# Mutating an antibody against a glutathione S-transferase domain protein

The target is a glutathione S-transferase domain protein, or possibly one domain of it. The site consists mostly of loops, with contributions from helices and strands, and mixes nonpolar patches with charged side chains.

Target sequence: MAEPIFHCSLLTDWQAAQAAGEYTISTRGRTLAQEGFIHASYAGQVDGVRRRFYADVTEPMVLLRIDPDRLGVPVVPESPPGVDELFPHIYGPVPVTAVVAVTELDPM

Starting antibody Fv: VH: EVTLKESGPALVKPTQTLTLTCTFSGFSLKTRRIAAGWIRQPPGKALEWLANIMVFDDKNYNPSLKNRLTISKDTSKNQVVLTMTNMDPVDTATYYCARIYEGIFDVWGQGTMVTVSS VL: DIQMTQSPSSLSASVGDRVTITCLASEDIDGRLAWYQQKPGKAPKLLIYAADIRLSGVPSRFSGSGSGTDYTLTISSLQPEDFATYYCQQAYSDHTTFGGGTKVEIK

Predicted starting complex, target first:
């Protein structure tokens, strides 16, 4: 089984994806179409991403656990500019069937 | 290492159409998706964004340029192309292409100076 | 479109001075702000994005801060190679915009 990857999502974005059959939000306020990929994290990166990019979010959030083997699109480890750390980038929509667990995130 | 290089005419007459080409080195547009944009700078003046083409070929244009701009990718030539119609002397500037990551320009070409005069 | 008001337009400073450049957005840009350095005859170089993420190779004397509409680039101890023009850019909207630039000159 491939190493799972994770995505921090607004609950409302996840609920919309469940209705649509696929998830297409890349980051807060940015879509797959705008960014060209969906930002994701390895397990050890999740807390850093939350503190860096979601600390001020007051809306309910969830953590999506994604099985890369169910994606059907490439996952490419890439480094953001100025960061010496690889993050998984998902180059396409995430089918809801690729999300194997959903965990509620407490407000920071 | 990814590098970008602009090419096109140095001199254009008023009313003519400018075509600028941005050539990528260090990866292939056939095998990797990229977002890129064009920015210009008149001599002694500020940077002005012109156009973007995103990873899935969505395009955005500076609205002040009144549909004078067209941006496209040519993956077979590893190029992004900008066309700007009805050139005027006020369009004299250095034109840059740049790679886009999360809306910002992380790798820039060296720039190409375009002079518009009769 | 989102307007970026950068101030000052120019400043004179000595080596070792602390320099602060500000950028005011006409609406909340959610920290999606970049800073660029440009030396005469050269292309701009990205220094900082997402308000405070410094690129590899950018000296630690450069720092970015701010949120909402108000953003700041600080050079804690100005060096001879820092005399340049600095630009901010909002990356929040699909119609990205630059500030007017700040020219930092040697005193």
């Amino acid at each position: 089984m491939a190493e799972p990857i994770f995505h921090c999502s607004l609950l409302t974005d996840w609920q919309a994806a469940q209705a649509a059959g696929e998830y297409t939000i890349s980051t807060r306020g940015r879509t797959l179409a705008q960014e060209g990929f969906i930002h994701a994290s390895y397990a050890g990166q999740v807390d850093g991403v939350r503190r860096r990019f979601y600390a001020d979010v007051t809306e309910p959030m969830v953590l999506l656990r994604i099985d890369p083997d169910r994606l059907g699109v490439p996952v490419v480890p890439e480094s953001p500019p100025g960061v010496d750390e690889l993050f998984p980038h998902i180059y396409g929509p995430v089918p809801v069937t690729a999300v194997v667990a959903v965990t509620e995130l407490d407000p920071m | 290492e990814v590098t970008l290089k602009e090419s096109g005419p140095a001199l254009v007459k008023p009313t003519q159409t400018l075509t600028l080409t941005c050539t990528f080195s260090g990866f292939s547009l056939k095998t990797r998706r990229i977002a890129a944009g064009w920015i210009r700078q008149p001599p002694g003046k500020a940077l002005e964004w012109l156009a973007n083409i995103m990873v899935f070929d969505d395009k955005n244009y500076n609205p002040s340029l009144k549909n004078r701009l067209t941006i496209s990718k040519d993956t077979s030539k590893n190029q992004v192309v900008l066309t700007m119609t009805n050139m005027d002397p006020v369009d004299t500037a250095t034109y840059y292409c740049a790679r886009i990551y999360e809306g910002i320009f992380d790798v820039w070409g060296q720039g190409t100076m375009v002079t518009v005069s009769s | 479109d989102i307007q970026m008001t950068q101030s000052p337009s120019s400043l004179s400073a000595s080596v070792g001075d602390r320099v602060t450049i500000t950028c005011l957005a006409s609406e909340d840009i959610d920290g999606r702000l970049a800073w660029y350095q440009q030396k005469p005859g050269k292309a701009p170089k990205l220094l900082i994005y997402a308000a405070d993420i410094r690129l590899s190779g950018v000296p630690s004397r450069f720092s970015g801060s701010g949120s909402g509409t108000d953003y700041t680039l600080t050079i804690s101890s100005l060096q001879p190679e820092d005399f340049a023009t600095y630009y901010c850019q909002q990356a929040y909207s699909d119609h990205t915009t630059f500030g007017g630039g700040t020219k930092v000159e040697i005193k």

All structures and binding outcomes here are predictions, with no experimental measurements behind them. Antibody residues are marked heavy or light, and numbering is sequential along each chain. Each mutant is made from the incumbent, the best design so far, and compared with it.

## Light Arg32→Glu and Ile53→Phe

Together, light Arg32→Glu and Ile53→Phe are predicted to weaken binding. In the incumbent, light Arg32 in CDR-L1 hydrogen-bonds to the backbone of target Arg28 and lies against target Arg30, while light Ile53 in CDR-L2 rests on target Arg52. Glutamate might seem a natural neighbor for arginines, but the mutant has no reliable pose, and neither mutation can be blamed alone.

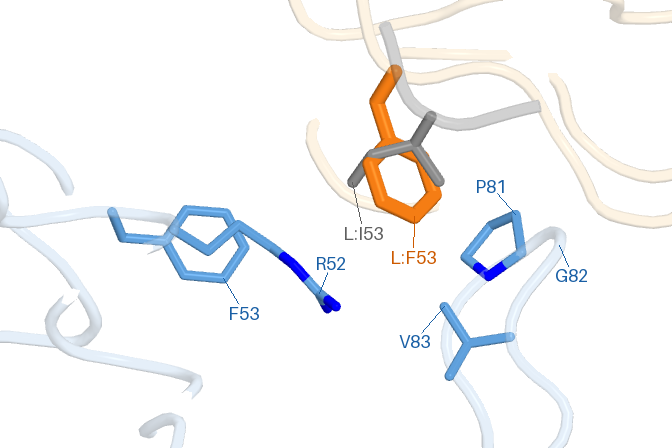
Light Ile53→Phe is shown near target Arg52, Phe53 and Pro81, with the old side chain gray, the new one orange and target residues blue. Dashes in these pictures mark polar contacts in a single prediction; a bond that most other predictions lack is treated as absent in the text.

## Heavy Asp106→Glu and light Ser93→Thr

Predicted binding is essentially unchanged by heavy Asp106→Glu with light Ser93→Thr, so neither is kept. Either acid at this CDR-H3 position touches target Pro81. In CDR-L3, light Ser93 only grazes target Arg30, and threonine makes no lasting contact.

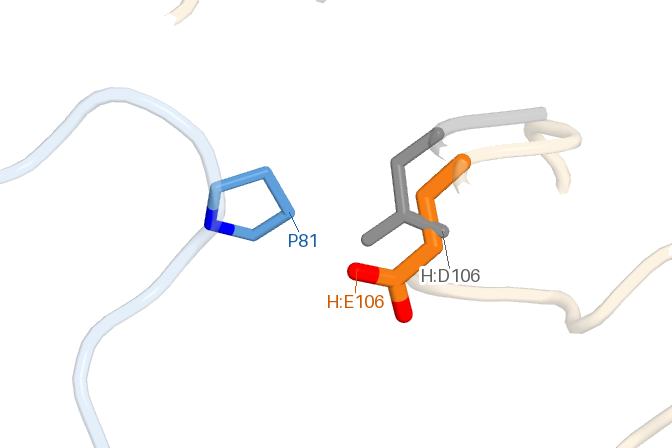
Heavy Asp106→Glu is shown beside target Pro81.

## Heavy Gly103→Arg

Heavy Gly103→Arg is predicted to destabilize the complex, and the starting design remains the incumbent. This CDR-H3 glycine has no persistent target contact, and the mutant cannot be placed with confidence. A bulky cation may be hard to accommodate near target Arg30 in this particular antibody sequence.

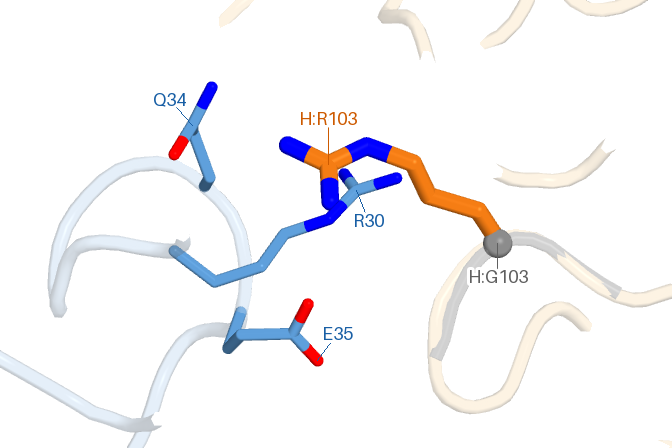
Heavy Gly103→Arg is laid onto the incumbent's pose, near target Arg30, Gln34 and Glu35.

## Heavy Arg32→Thr

Heavy Arg32→Thr is predicted to strengthen binding, and this mutant becomes the incumbent. Neither residue at this CDR-H1 position steadily touches the target. The gains appear in CDR-H2, where heavy Met54 now meets target Glu35, and heavy Val55 and Phe56 reach target Tyr91. The effect is probably indirect, perhaps through the way the neighboring loop settles.

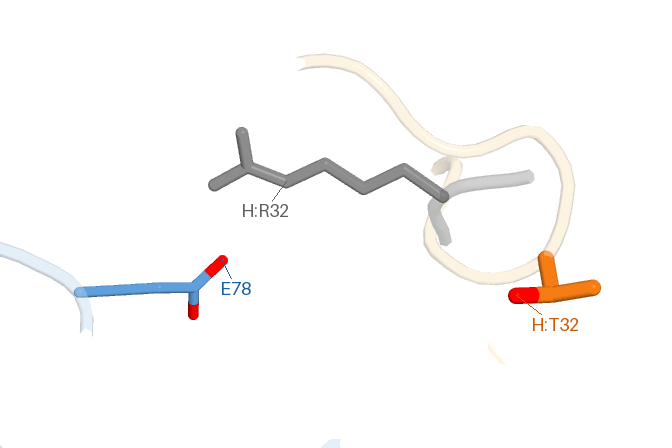
Heavy Arg32→Thr is shown with target Glu78.

## Heavy Asp106→Tyr

The mutation heavy Asp106→Tyr is predicted to weaken binding sharply and is dropped. Aspartate sits against target Pro81, whereas the tyrosine mutant has no dependable pose. Aromatic rings often pack well with proline, so this contact alone does not explain the loss.

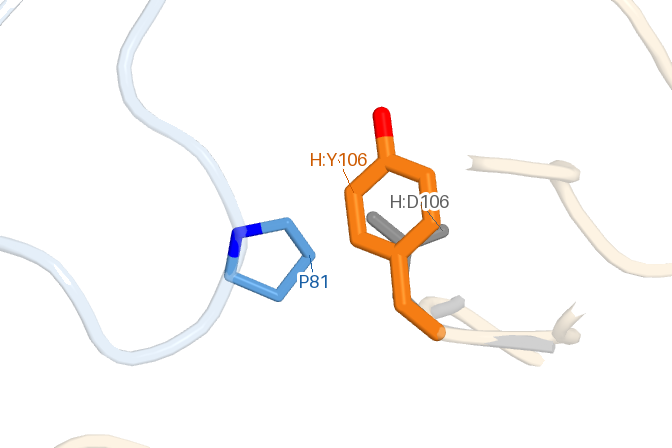
Heavy Asp106→Tyr is shown next to target Pro81.

## Light Tyr49→Phe

Light Tyr49→Phe, a framework mutation, is predicted to destabilize the complex severely. The incumbent's tyrosine both leans on target Pro81 and hydrogen-bonds to its backbone. Phenylalanine keeps the ring but lacks the hydroxyl, and no convincing bound arrangement emerges. This suggests that the position needs a hydrogen-bond donor, and tyrosine stays.

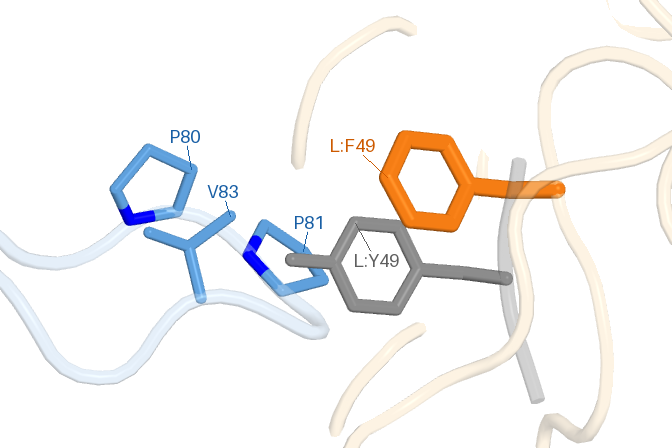
Light Tyr49→Phe is shown with target Pro80, Pro81 and Val83.

## Heavy Val55→Ser and Tyr101→Val

Combining heavy Val55→Ser with Tyr101→Val is predicted to weaken binding greatly. Heavy Val55 contacts target Gly36 and Tyr91, while heavy Tyr101 in CDR-H3 nestles among target Phe37, Pro80, Pro81 and His89. Both mutations remove nonpolar surface, a plausible cost, but the pose is uncertain and their effects cannot be separated. Neither is carried forward.

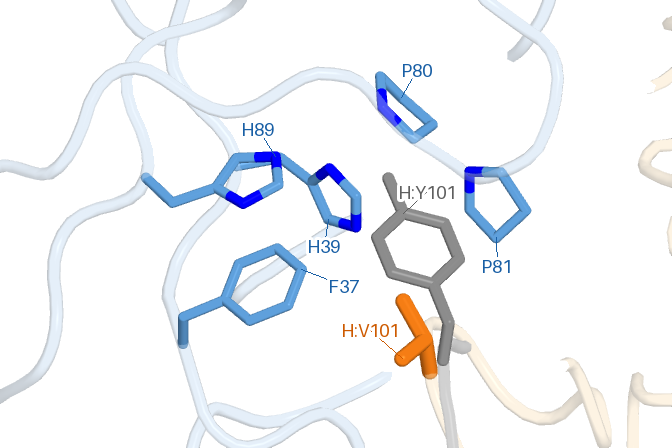
Heavy Tyr101→Val is shown among target Phe37, Pro80, Pro81 and His89.

## Heavy Met54→Tyr

A much less stable complex is predicted for heavy Met54→Tyr, so methionine stays. Tyrosine trades the contact with target Glu35 for one with target Gln34. Elsewhere, light Asp94 loses a salt bridge to target Arg30, which gains a hydrogen bond to the light Ala91 backbone, and heavy Glu102 approaches the like-charged target Glu35. The larger ring may shift the interface, though these changes do not clearly account for so large a loss.

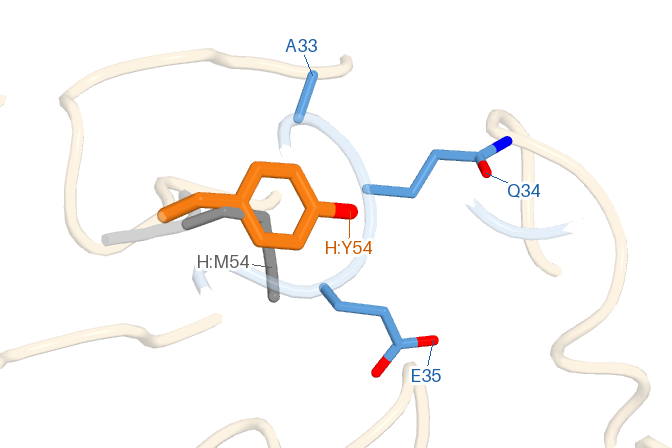
Heavy Met54→Tyr is shown beside target Ala33, Gln34 and Glu35.

## Heavy Phe56→Arg

Heavy Phe56→Arg is predicted to weaken binding drastically and is discarded. Phenylalanine covers target Leu32, Gly36, Tyr91 and Gly92, an uncharged patch where glycines let a flat ring approach the backbone. The mutant finds no trustworthy pose, possibly because burying a charge there is costly.

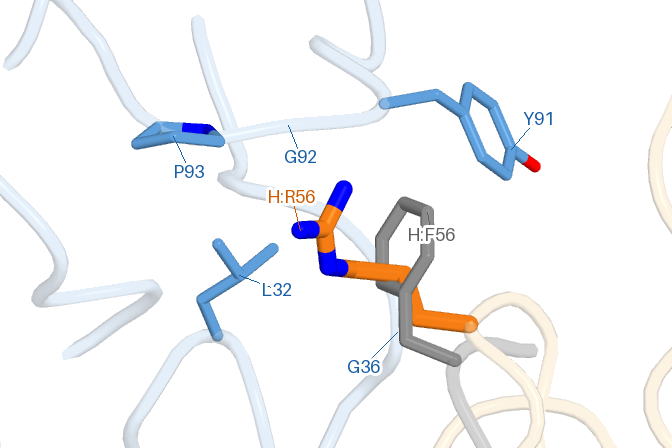
Heavy Phe56→Arg is shown with target Leu32, Gly36, Tyr91 and Gly92.

## Heavy Glu102→Lys

Reversing a CDR-H3 charge with heavy Glu102→Lys is predicted to destabilize the complex greatly. Glutamate lies against target His39 and hydrogen-bonds to it. Lysine cannot accept a hydrogen bond, which may explain why the mutant's placement is unresolved despite the acidic target Glu35 nearby. The incumbent stands.

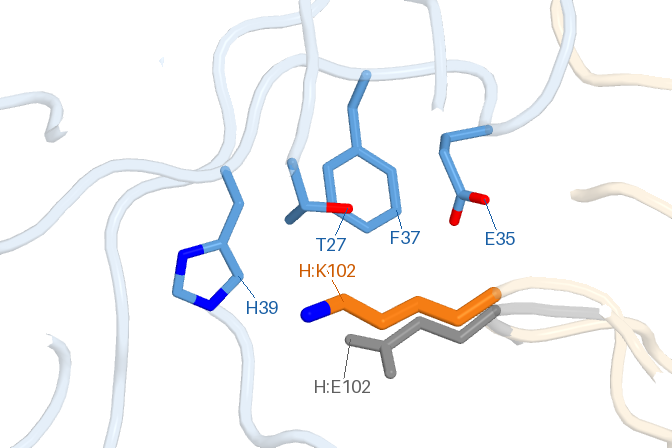
Heavy Glu102→Lys is shown near target Glu35, Phe37 and His39.

## Heavy Tyr101→Leu and light Ser93→Thr

Far weaker binding is predicted for heavy Tyr101→Leu with light Ser93→Thr, and both are set aside. The mutant has no reliable pose. Leucine is hydrophobic but lacks the flat face that tyrosine offers target Phe37, Pro80, Pro81 and His89. Because light Ser93→Thr is tolerated in an earlier pair, the lost ring is the likelier cause, although it is not isolated.

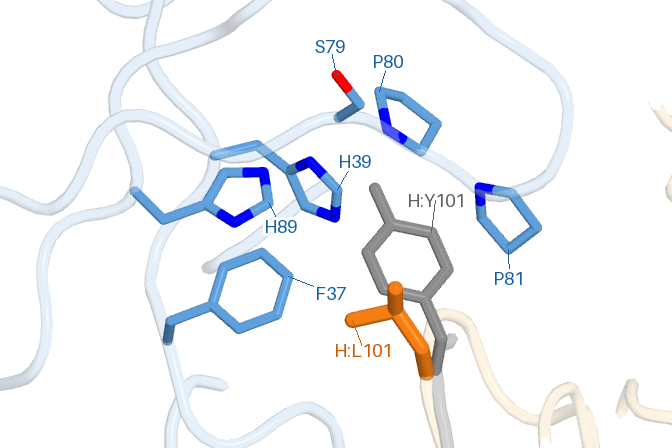
Heavy Tyr101→Leu is shown among target Phe37, Pro80, Pro81 and His89.

## Heavy Gly103→Arg with heavy Thr32 in place

On the incumbent carrying heavy Thr32, heavy Gly103→Arg is predicted to stabilize the complex and is carried forward. Where glycine has no steady partner, arginine sits near the like-charged target Arg30. That target residue gains a hydrogen bond to the light Ala91 backbone but loses its salt bridge to light Asp94. Heavy Tyr101 also loses contact with target His89, and light Arg32 loses a hydrogen bond to target Thr27.

These contacts do not explain the gain. The same mutation is unfavorable in the starting design, so its effect appears to depend on the surrounding sequence.

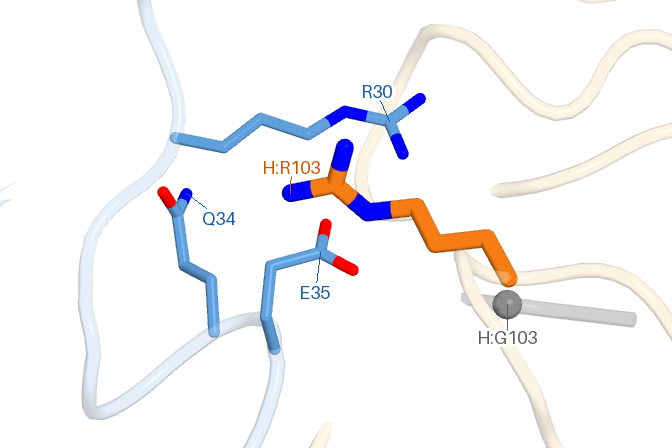
Heavy Gly103→Arg is shown with target Arg30, Gln34 and Glu35.

## Heavy Asp106→Tyr with heavy Arg103 in place

Heavy Asp106→Tyr now leaves predicted binding about the same and is not adopted. Tyrosine touches target Pro81, just as aspartate does. Its earlier penalty is absent, suggesting that heavy Arg103 changes what CDR-H3 can accommodate.

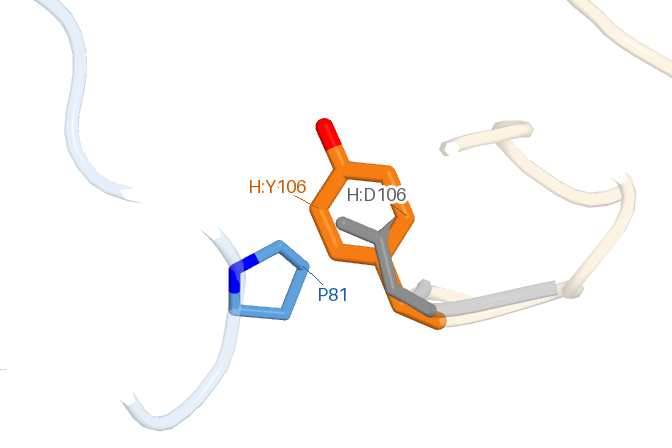
Heavy Asp106→Tyr is shown alongside target Pro81.

## Heavy Lys30→Ser and light Tyr49→Trp

Pairing heavy Lys30→Ser with light Tyr49→Trp is predicted to strengthen binding, giving a new incumbent. Heavy position 30 in CDR-H1 has no steady target contact before or after. Light Trp49 keeps the packing and backbone hydrogen bond at target Pro81 and extends to target Pro80, while heavy Tyr101 regains target His89.

Tryptophan's ring NH can donate a hydrogen bond, as tyrosine's hydroxyl can and phenylalanine's ring cannot. A need for a donor would fit all three residues, but the credit here belongs to the pair of mutations.

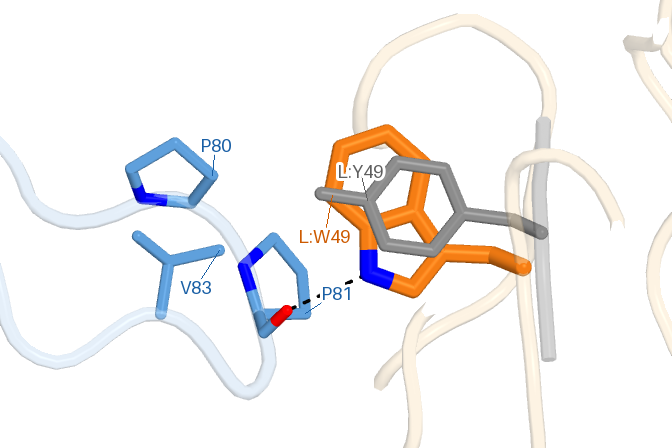
Light Tyr49→Trp is shown with target Pro80, Pro81 and Val83.

## Heavy Val55→Phe and Tyr101→Phe

Heavy Val55→Phe with Tyr101→Phe is predicted to destabilize the complex severely, and the incumbent stays. Heavy Phe55 still meets target Gly36 and Tyr91, and heavy Phe101 keeps all of tyrosine's partners, so the contacts leave the loss unexplained. Added bulk at the former or the missing hydroxyl at the latter could be responsible.

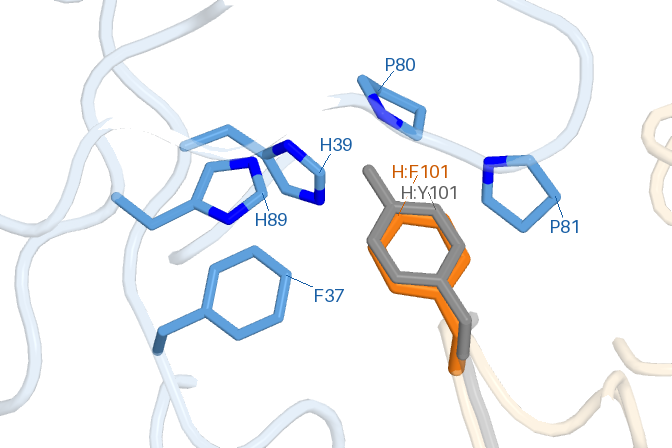
Heavy Tyr101→Phe is shown among target Phe37, Pro80, Pro81 and His89.

## The resulting antibody

The best design carries heavy Lys30→Ser, Arg32→Thr and Gly103→Arg, plus light Tyr49→Trp. It is predicted to bind far more strongly than the starting antibody, with a confidently modelled interface.

Final sequence: VH: EVTLKESGPALVKPTQTLTLTCTFSGFSLSTTRIAAGWIRQPPGKALEWLANIMVFDDKNYNPSLKNRLTISKDTSKNQVVLTMTNMDPVDTATYYCARIYERIFDVWGQGTMVTVSS VL: DIQMTQSPSSLSASVGDRVTITCLASEDIDGRLAWYQQKPGKAPKLLIWAADIRLSGVPSRFSGSGSGTDYTLTISSLQPEDFATYYCQQAYSDHTTFGGGTKVEIK

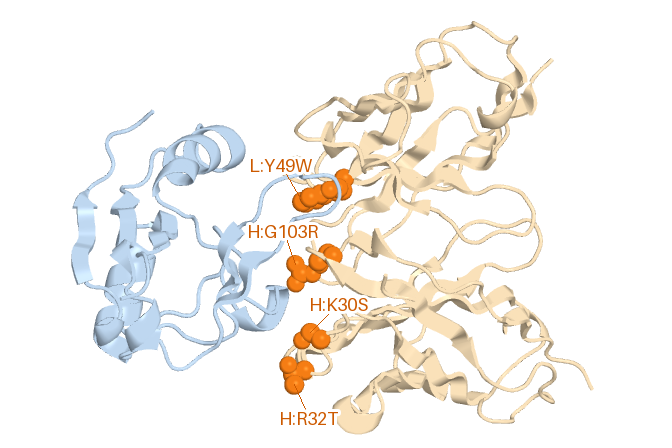
The whole complex is shown with the target pale blue, the antibody pale orange and the mutated side chains as orange spheres.

## What this target wants from a binder

The predictions favor aromatic rings around target Pro80 and Pro81: tyrosine at heavy 101, though its replacements come only in pairs, and a ring that can donate a hydrogen bond at light 49. On the patch around target Gly36 and Tyr91, they favor compact, nonpolar heavy Val55 beside aromatic heavy Phe56.

The favored polar contacts include an acceptor, heavy Glu102, for target His39. Light Asp30 and Asp52 form salt bridges with target Arg28 and Arg52, respectively, although no mutant tests them. Threonine is preferred to arginine at heavy 32, and arginine at heavy 103 helps only with that threonine present.

The predictions argue against positive charge at heavy 56 or 102, tyrosine at heavy 54, phenylalanine at light 49, and the tested joint replacements of heavy Val55 and Tyr101. Larger side chains at heavy 106 bring no predicted gain.